User: What surface does this minibinder cover on its target, a polyketide cyclase from Phytohabitans (possibly one domain of it)?

Target: MEISGRYGFHAPSEVVFNNLTDPDRVHRWLPLGVSLERCGPDRVRVVAPVGSAECEVDAAVEDMRLTLRSVDAPHVHGTAVVEDDPAGGSRVQVVVSAEGVDLDPRIVRDVLDETMGQLCSDVDDNFNTG

Starting binder, 78 residues: SKKERQKRVVIIYKFIVQYLKKQEKGGEVVGVDVEELSDDLTLLSIYFRAKSGKDIFAFLLINFKERTVDMEVIEEDN

The predicted pose of the binder on its target:
């Protein structure tokens, strides 16, 4: 299963990517009840009410790309790429992929849309505040 | 807003039901209750009947201010 989405932001790409990768801000936009625990230099544990999973983190700053990939089965990964929008502001392309997982794509899209909406709100609060 | 909070409760509900169906290898929701304990606190209660016949009660305390969800699950084999 693969879900993708494109989300527009008013802020420049550098601001959005810094917000996306800032460990001190992630709690503001992650889904309710979800947190991250660092367990290594490129490793976090995603903690949710139903359980936790370790993920490898790959932040490619030169490409403004962030990838999280589950260490164990079921194999799930997500990639976000931030880029400037020629018409102004920026946008984030997100792809979520899962193999051998019985996940309803509609639920995954609902979670993704809500999460990216929260990120957009957090970026707007951070960027537009004087 | 109340609409945004209700939307978030629905998303959590859908995710937990999917989780229960996976864990129990099938089943259905036979009851659900949403109780607003305060402006910032909502109790979501899910009564799930597994395909095996097991009854599962999931209680989720959703704190919108702290952005936390605490879940307690009670299982009864019948």
């Amino acid at each position: 299963m693969e879900i993708s989405g494109r989300y527009g932001f008013h802020a420049p790409s550098e601001v959005v990517f810094n917000n996306l990768t800032d460990p001190d801000r992630v709690h503001r936009w992650l889904p309710l009840g979800v947190s991250l625990e660092r367990c290594g230099p490129d490793r976090v544990r995603v903690v949710a009410p139903v359980g936790s999973a370790e993920c490898e983190v790959d932040a490619a700053v030169e490409d403004m790309r962030l990838t999280l990939r589950s260490v164990d089965a079921p194999h799930v990964h997500g990639t976000a790429v931030v880029e400037d929008d020629p018409a102004g502001g920026s946008r984030v392309q997100v792809v979520v992929s899962a193999e051998g997982v019985d996940l309803d794509p509609r639920i995954v899209r609902d979670v993704l849309d809500e999460t990216m909406g929260q990120l957009c709100s957090d970026v707007d609060d951070n960027f537009n505040t004087g | 807003s109340k609409k945004e909070r209700q939307k978030r409760v629905v998303i959590i509900y859908k995710f937990i039901v999917q989780y229960l169906k996976k864990q129990e290898k099938g089943g259905e929701v036979v009851g659900v209750d949403v109780e607003e304990l305060s402006d910032d606190l909502t109790l979501l209660s899910i009564y799930f009947r597994a395909k095996s016949g097991k009854d599962i009660f999931a209680f989720l305390l959703i704190n919108f201010k702290e952005r936390t969800v605490d879940m307690e699950v009670i299982e009864e084999d019948n």

Advisor: It covers hydrophobic loop residues around L32, P49 and V50, plus a helix face bearing I107, D110, V111, E114 and Q118. The binder's first helix lies against that face and reaches the loops, which also meet its fourth strand. Every structure here, and every rise, fall or lack of change in affinity, is computed rather than measured. Each step alters the best binder so far, called the parent sequence.

User: What comes of Q to L at position 18 and Y to F at position 19?

Advisor: A predicted loss, so the parent stays. In the binder's helix, F19 meets target V50 as tyrosine does, and L18 still touches target L103 and I107. Leucine cannot make glutamine's hydrogen bond to the target's D104 backbone, however, which may explain the cost.

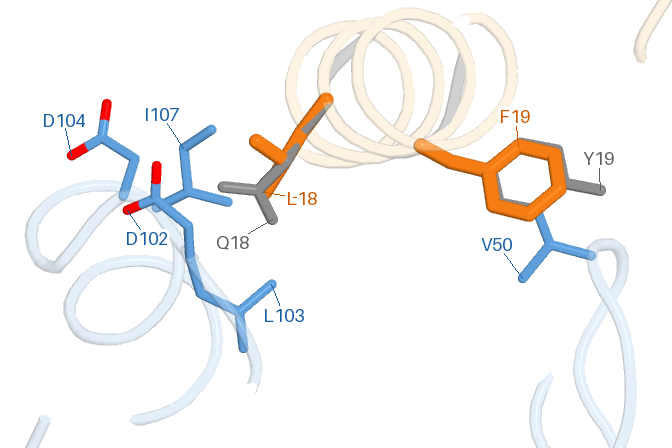
Q to L at position 18 and Y to F at position 19 near target V50, L103, D104 and I107, with old side chains gray, new ones orange and target residues blue. In every panel, a dashed line is a polar contact in that particular model; only those that persist from model to model count as bonds in the text.

User: And Y to H at position 47?

Advisor: Predicted affinity is essentially unchanged, and the parent is kept. Neither residue makes lasting contact with the target from this site on the second strand.

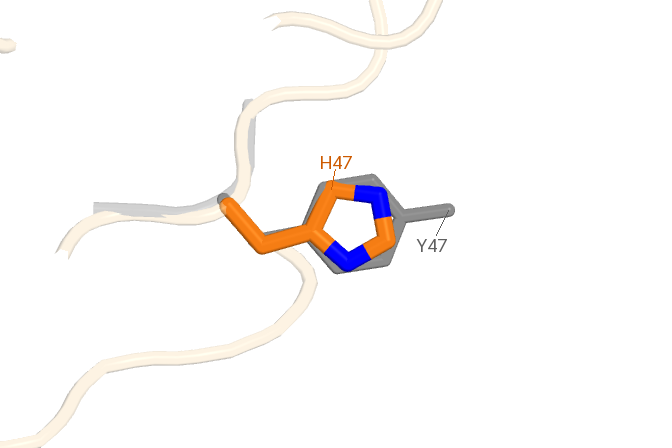
Y to H at position 47, with no target residue close enough to draw.

User: What about E to K at position 4 with K to R at position 7?

Advisor: The pair is expected to enhance affinity, and both enter the parent sequence. Early in the helix, K4 grazes target E114, Q118 and S121, where glutamate has no stable contact. Position 7 only brushes E114 either way. More positive charge near that acidic residue plausibly helps, though neither substitution is tested alone.

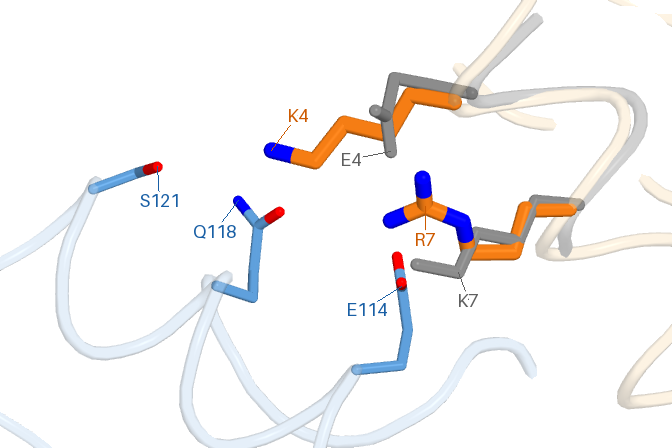
E to K at position 4 and K to R at position 7, with target E114, Q118 and S121.

User: How do I to L at position 62 and R to Y at position 67 fare?

Advisor: They bring a large predicted loss and are dropped. L62, on the third strand, gains contact with target L32. On the fourth, Y67 rests against target H27 and L32 but lacks arginine's hydrogen bonds to the H27, L30 and G33 backbone. Binder R8 also loses its salt bridge to target E114 and its contact with L32. These losses probably outweigh the new packing.

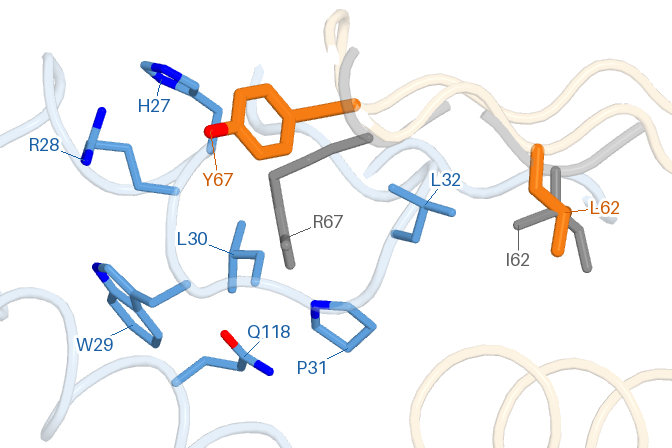
I to L at position 62 and R to Y at position 67, beside target H27 through L32.

User: What follows from R to K at position 8 and F to Q at position 15?

Advisor: A predicted gain, and both are carried forward. Like arginine, K8 touches target L32, forms a salt bridge with E114 and hydrogen-bonds to Q118. Farther along the helix, position 15 trades target V50 and I107 for V111. Binder R67 also reaches Q118, while binder Q18 loses some contact with target D104. The contacts offer no clear cause for the gain.

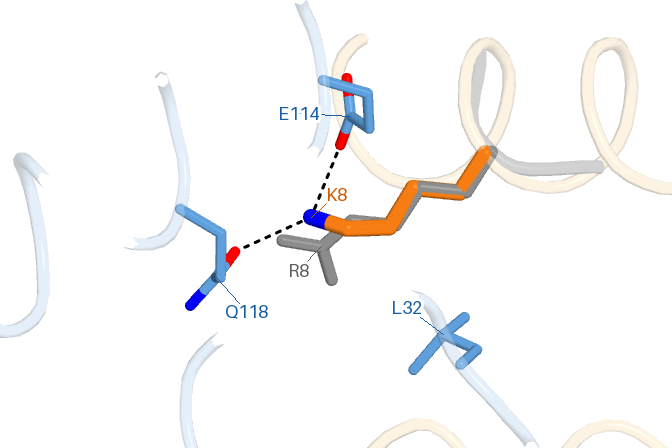
R to K at position 8, with target L32, E114 and Q118.

User: And V to I at position 69?

Advisor: This step is computed to be neutral, so valine stays. Both side chains lie against target L32, G33 and P49 from the fourth strand, and the extra carbon apparently adds little.

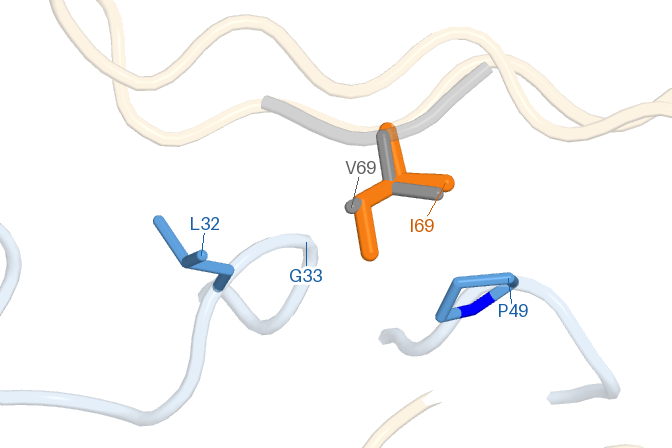
V to I at position 69, with target L32, G33 and P49.

User: What about K to R at position 8 with R to K at position 67?

Advisor: The swap is expected to reduce affinity and is set aside. R8 keeps the salt bridge to target E114 but lacks the bond to Q118. K67 retains main-chain pairing with target G33, yet bonds to the backbone of R28 instead of L30 and no longer touches Q118. Preserving charge seems insufficient, though either substitution could be responsible.

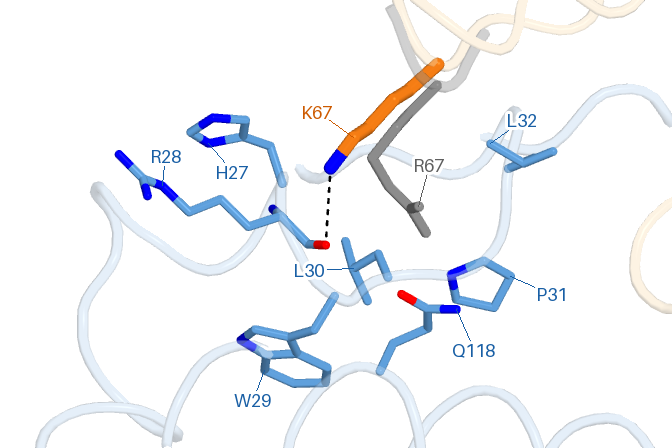
R to K at position 67, beside target H27 through L32 and Q118.

User: What does K to Q at position 8 do?

Advisor: It gives a predicted gain and joins the parent sequence. Q8 still sits against target L32 and E114, with a hydrogen bond to E114 replacing the salt bridge, and binder K4 now bonds to target Q118. Position 8 apparently needs no charge here, perhaps because binder R7 pairs with E114 in this design.

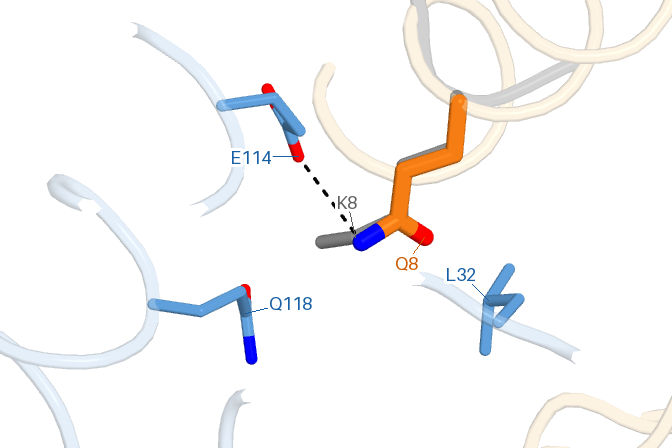
K to Q at position 8, with target L32, E114 and Q118.

User: How about Y to F at position 19 and R to I at position 67?

Advisor: Predicted affinity falls sharply, so neither is kept. F19 preserves contact with target V50. I67 touches only target L32, giving up R28 and the backbone bonds to H27, L30 and G33, which is the likelier cause. The bond to target Q118 also passes from binder K4 to Q8.

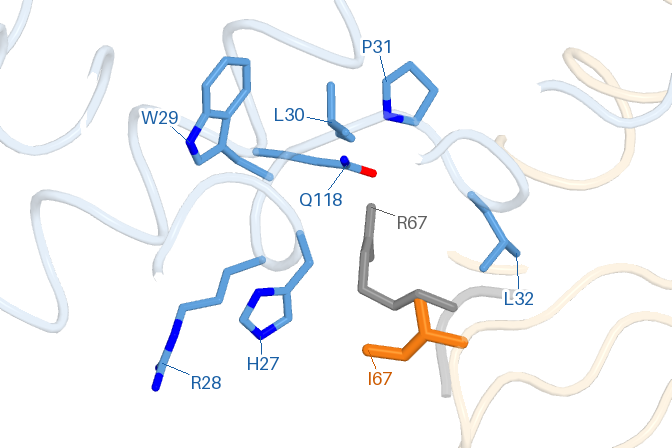
R to I at position 67, beside target H27 through L32.

User: And Q to S at position 18 with R to I at position 67?

Advisor: Another large predicted loss leaves the parent in place. I67 again lacks the backbone bonds, and the short S18 only skims target D104 and I107, without glutamine's hydrogen bond. Polar attachments thus disappear from separate parts of the interface, and both changes may contribute.

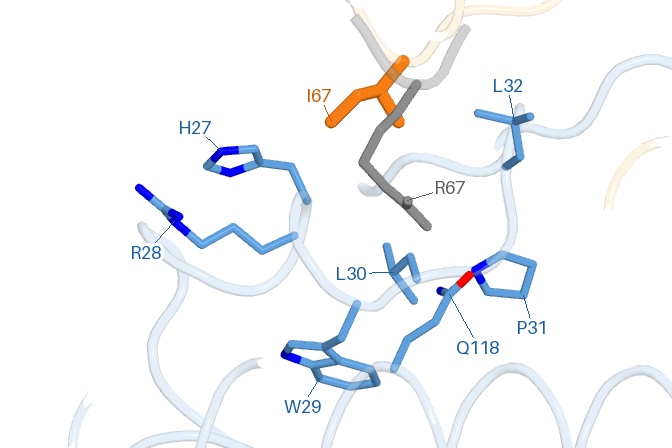
R to I at position 67, with target H27 through L32 and Q118.

User: What happens with F to L at position 64?

Advisor: It is expected to reduce affinity, so phenylalanine remains. This binder loop residue still meets target L32, but binder R67 loses its bond to the target's H27 backbone. The larger ring may cover L32 better or help position the arginine.

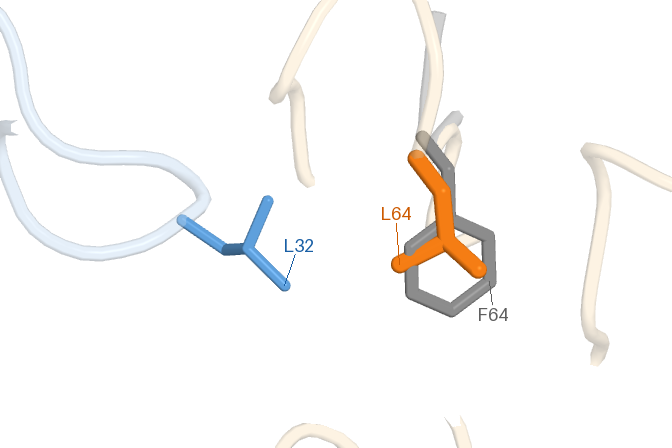
F to L at position 64, with target L32.

User: What about R to K at position 7 and V to E at position 69?

Advisor: The predicted loss is large, and the pair is discarded. In the parent, R7 forms a salt bridge with target E114, and V69 nestles against L32, G33 and P49. The variant cannot be placed reliably on the target, so its contacts are unknown. Burying a carboxylate in that nonpolar patch is a plausible problem.

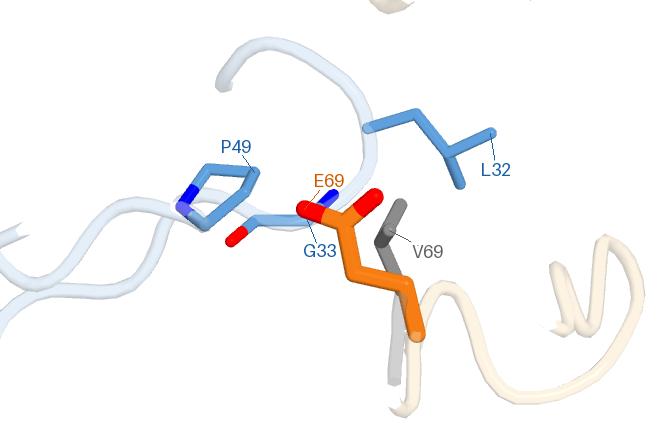
V to E at position 69, with target L32, G33 and P49.

User: How do R to L at position 7 and R to W at position 67 compare with the parent?

Advisor: They are expected to reduce affinity greatly and are not adopted. L7 loses the salt bridge to target E114. W67 bonds to the target's L30 backbone and touches L32 and Q118, but the H27 and G33 bonds vanish. Binder I11 and M71 also lose target V111 and P49, respectively, suggesting a wider disturbance.

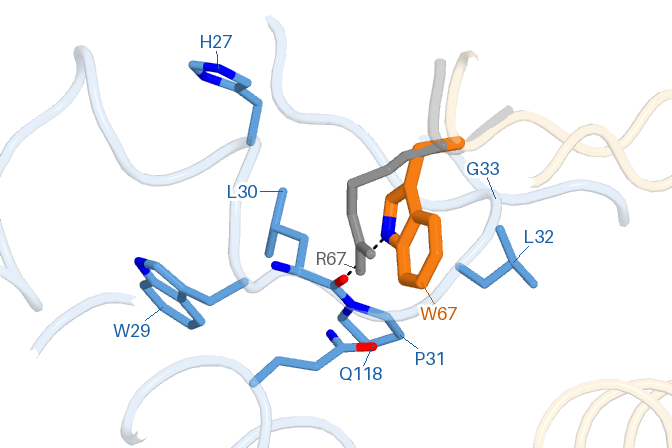
R to W at position 67, with target H27, L30, L32, G33 and Q118.

User: And R to P at position 7 with Q to L at position 8?

Advisor: This step yields a steep predicted loss, and the parent stands. L8 still contacts target L32 and E114, but neither new side chain can bond to E114. Binder K4 and R67 lose their respective bonds to target Q118 and H27. Proline, lacking a backbone NH, may also distort the helix.

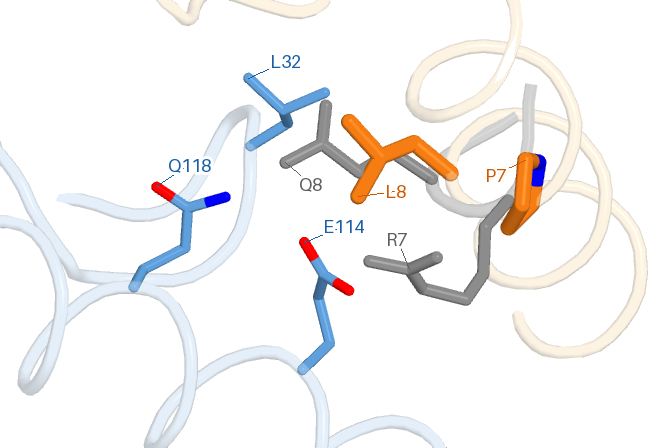
R to P at position 7 and Q to L at position 8, with target L32, E114 and Q118.

User: What comes of F to A at position 64 and M to V at position 71?

Advisor: A predicted loss, so neither is retained. A64 no longer reaches target L32, and V71, on the fourth strand, keeps target P49 but loses V50. Although binder I16 picks up V50, the smaller side chains probably cover this hydrophobic surface less well.

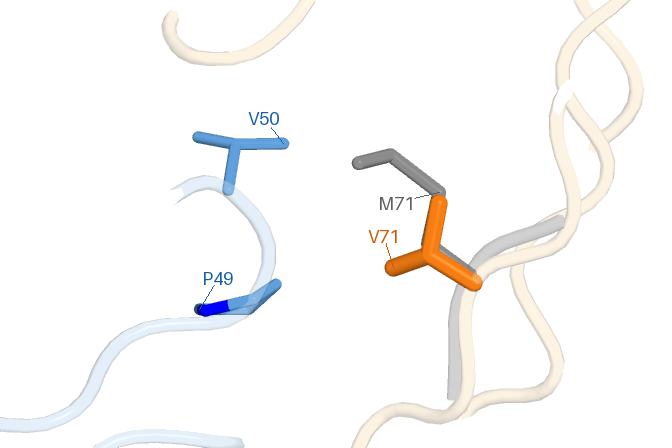
M to V at position 71, with target P49 and V50.

User: How about R to N at position 7 and R to A at position 67?

Advisor: Affinity is expected to drop substantially, and both arginines stay. N7 has no persistent contact in place of the salt bridge to target E114. A67 keeps only the main-chain bond to target G33, which suggests that this bond cannot make up for the missing side chains.

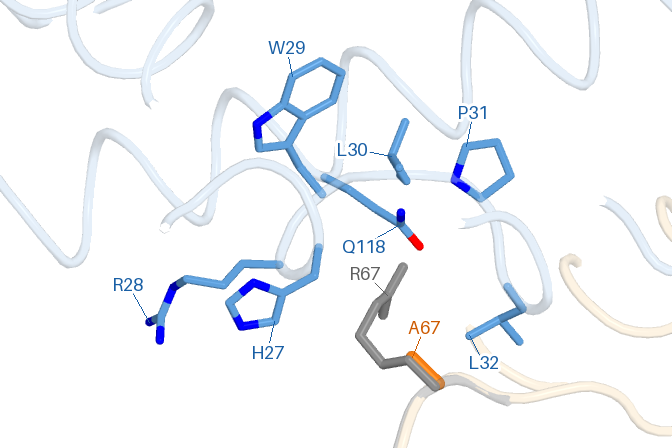
R to A at position 67, beside target H27 through L32.

User: What about K to E at position 4 with K to R at position 22?

Advisor: Little change is predicted, and the parent is retained. E4 still bonds to target Q118 but puts negative charge near E114. At the helix's other end, R22 turns glancing contacts into packing against target V101 and a bond to the D102 backbone. The effects may cancel.

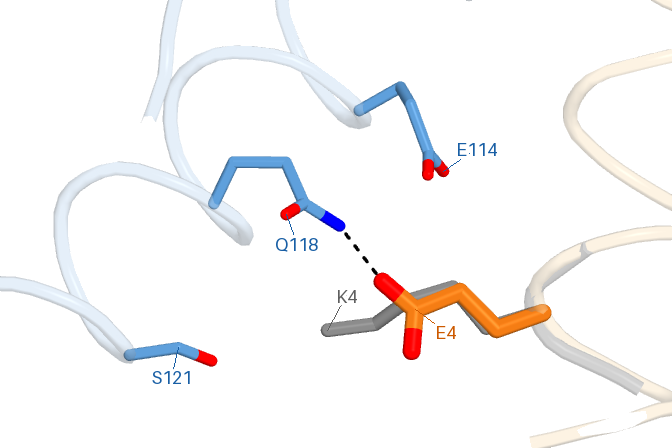
K to E at position 4, with target E114, Q118 and S121.

User: And K to L at position 4 with Q to V at position 8?

Advisor: These are expected to reduce affinity and are left out. L4 cannot bond to target Q118, and V8 touches L32 and E114 without glutamine's hydrogen bond. Target L32 also loses binder I12 and R67 while gaining I62. Nonpolar side chains seem a poor match for this polar stretch of target helix.

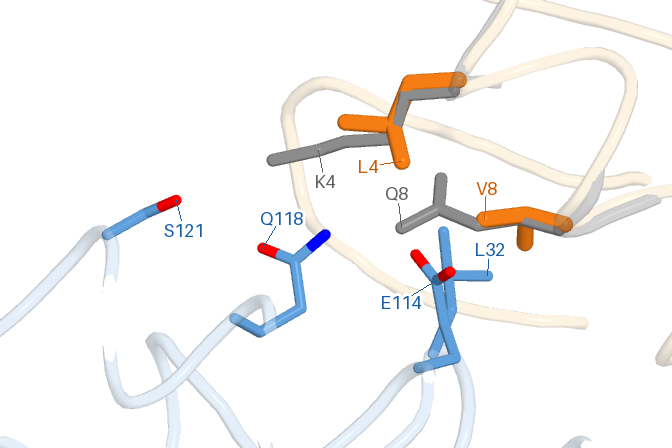
K to L at position 4 and Q to V at position 8, with target L32, E114, Q118 and S121.

User: What do K to E at position 4 and Q to L at position 18 do?

Advisor: They produce a predicted loss, leaving the parent unchanged. E4 keeps the bond to target Q118 but again sits near the like-charged E114. L18 retains target I107 while losing L103 and the D104 backbone bond. Either substitution could contribute.

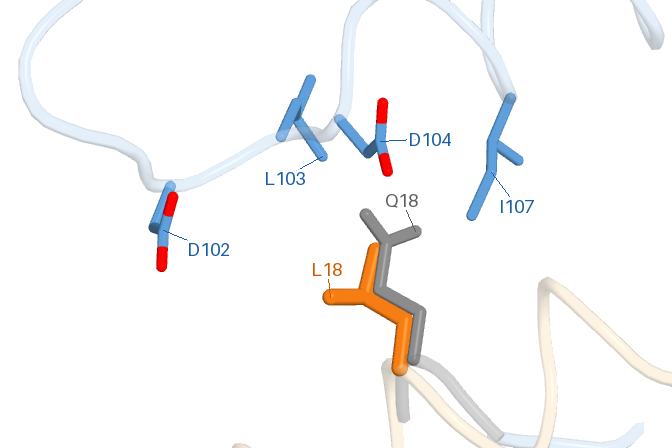
Q to L at position 18, with target D102, L103, D104 and I107.

User: Which design is best overall?

Advisor: The best carries E to K at position 4, K to R at position 7, R to Q at position 8 (by way of lysine) and F to Q at position 15. Its predicted gain over the start is large, and its interface is modelled with confidence.

Final binder: SKKKRQRQVVIIYKQIVQYLKKQEKGGEVVGVDVEELSDDLTLLSIYFRAKSGKDIFAFLLINFKERTVDMEVIEEDN

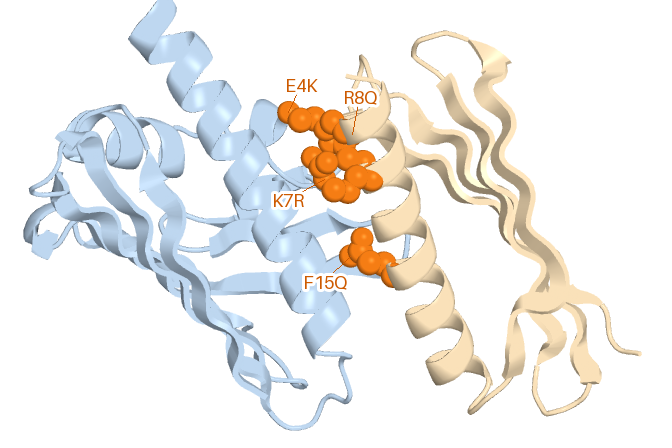
The final complex, with the target pale blue, the binder pale orange and side chains that differ from the start as orange spheres.

User: What does this target want from a binder?

Advisor: The predictions favor hydrophobic cover for the target's loops, flanked by specific polar bonds. Binder I12, F64, V69 and M71 cover target L32, P49 and V50, with Y19 also meeting V50. Position 64 prefers phenylalanine to leucine, while position 69 tolerates isoleucine. Beside them, binder R67 bonds to the target's backbone at H27, L30 and G33. Every step replacing it is a predicted loss, though each includes another substitution.

Along the binder's helix, the predictions favor K4 and R7 together with a neutral, hydrogen-bonding Q8, facing target E114 and Q118. Binder I11 and Q15 contact target V111, and K14 pairs with target D110, although their individual value is untested. Position 18 appears to want a polar side chain long enough to reach the target's D104 backbone.

Judging mostly from paired substitutions, the predictions argue against replacing the binder's R67 or Q18, shrinking its hydrophobic cover, putting charge at position 69, placing proline in its helix, or using nonpolar side chains at positions 4, 7 and 8.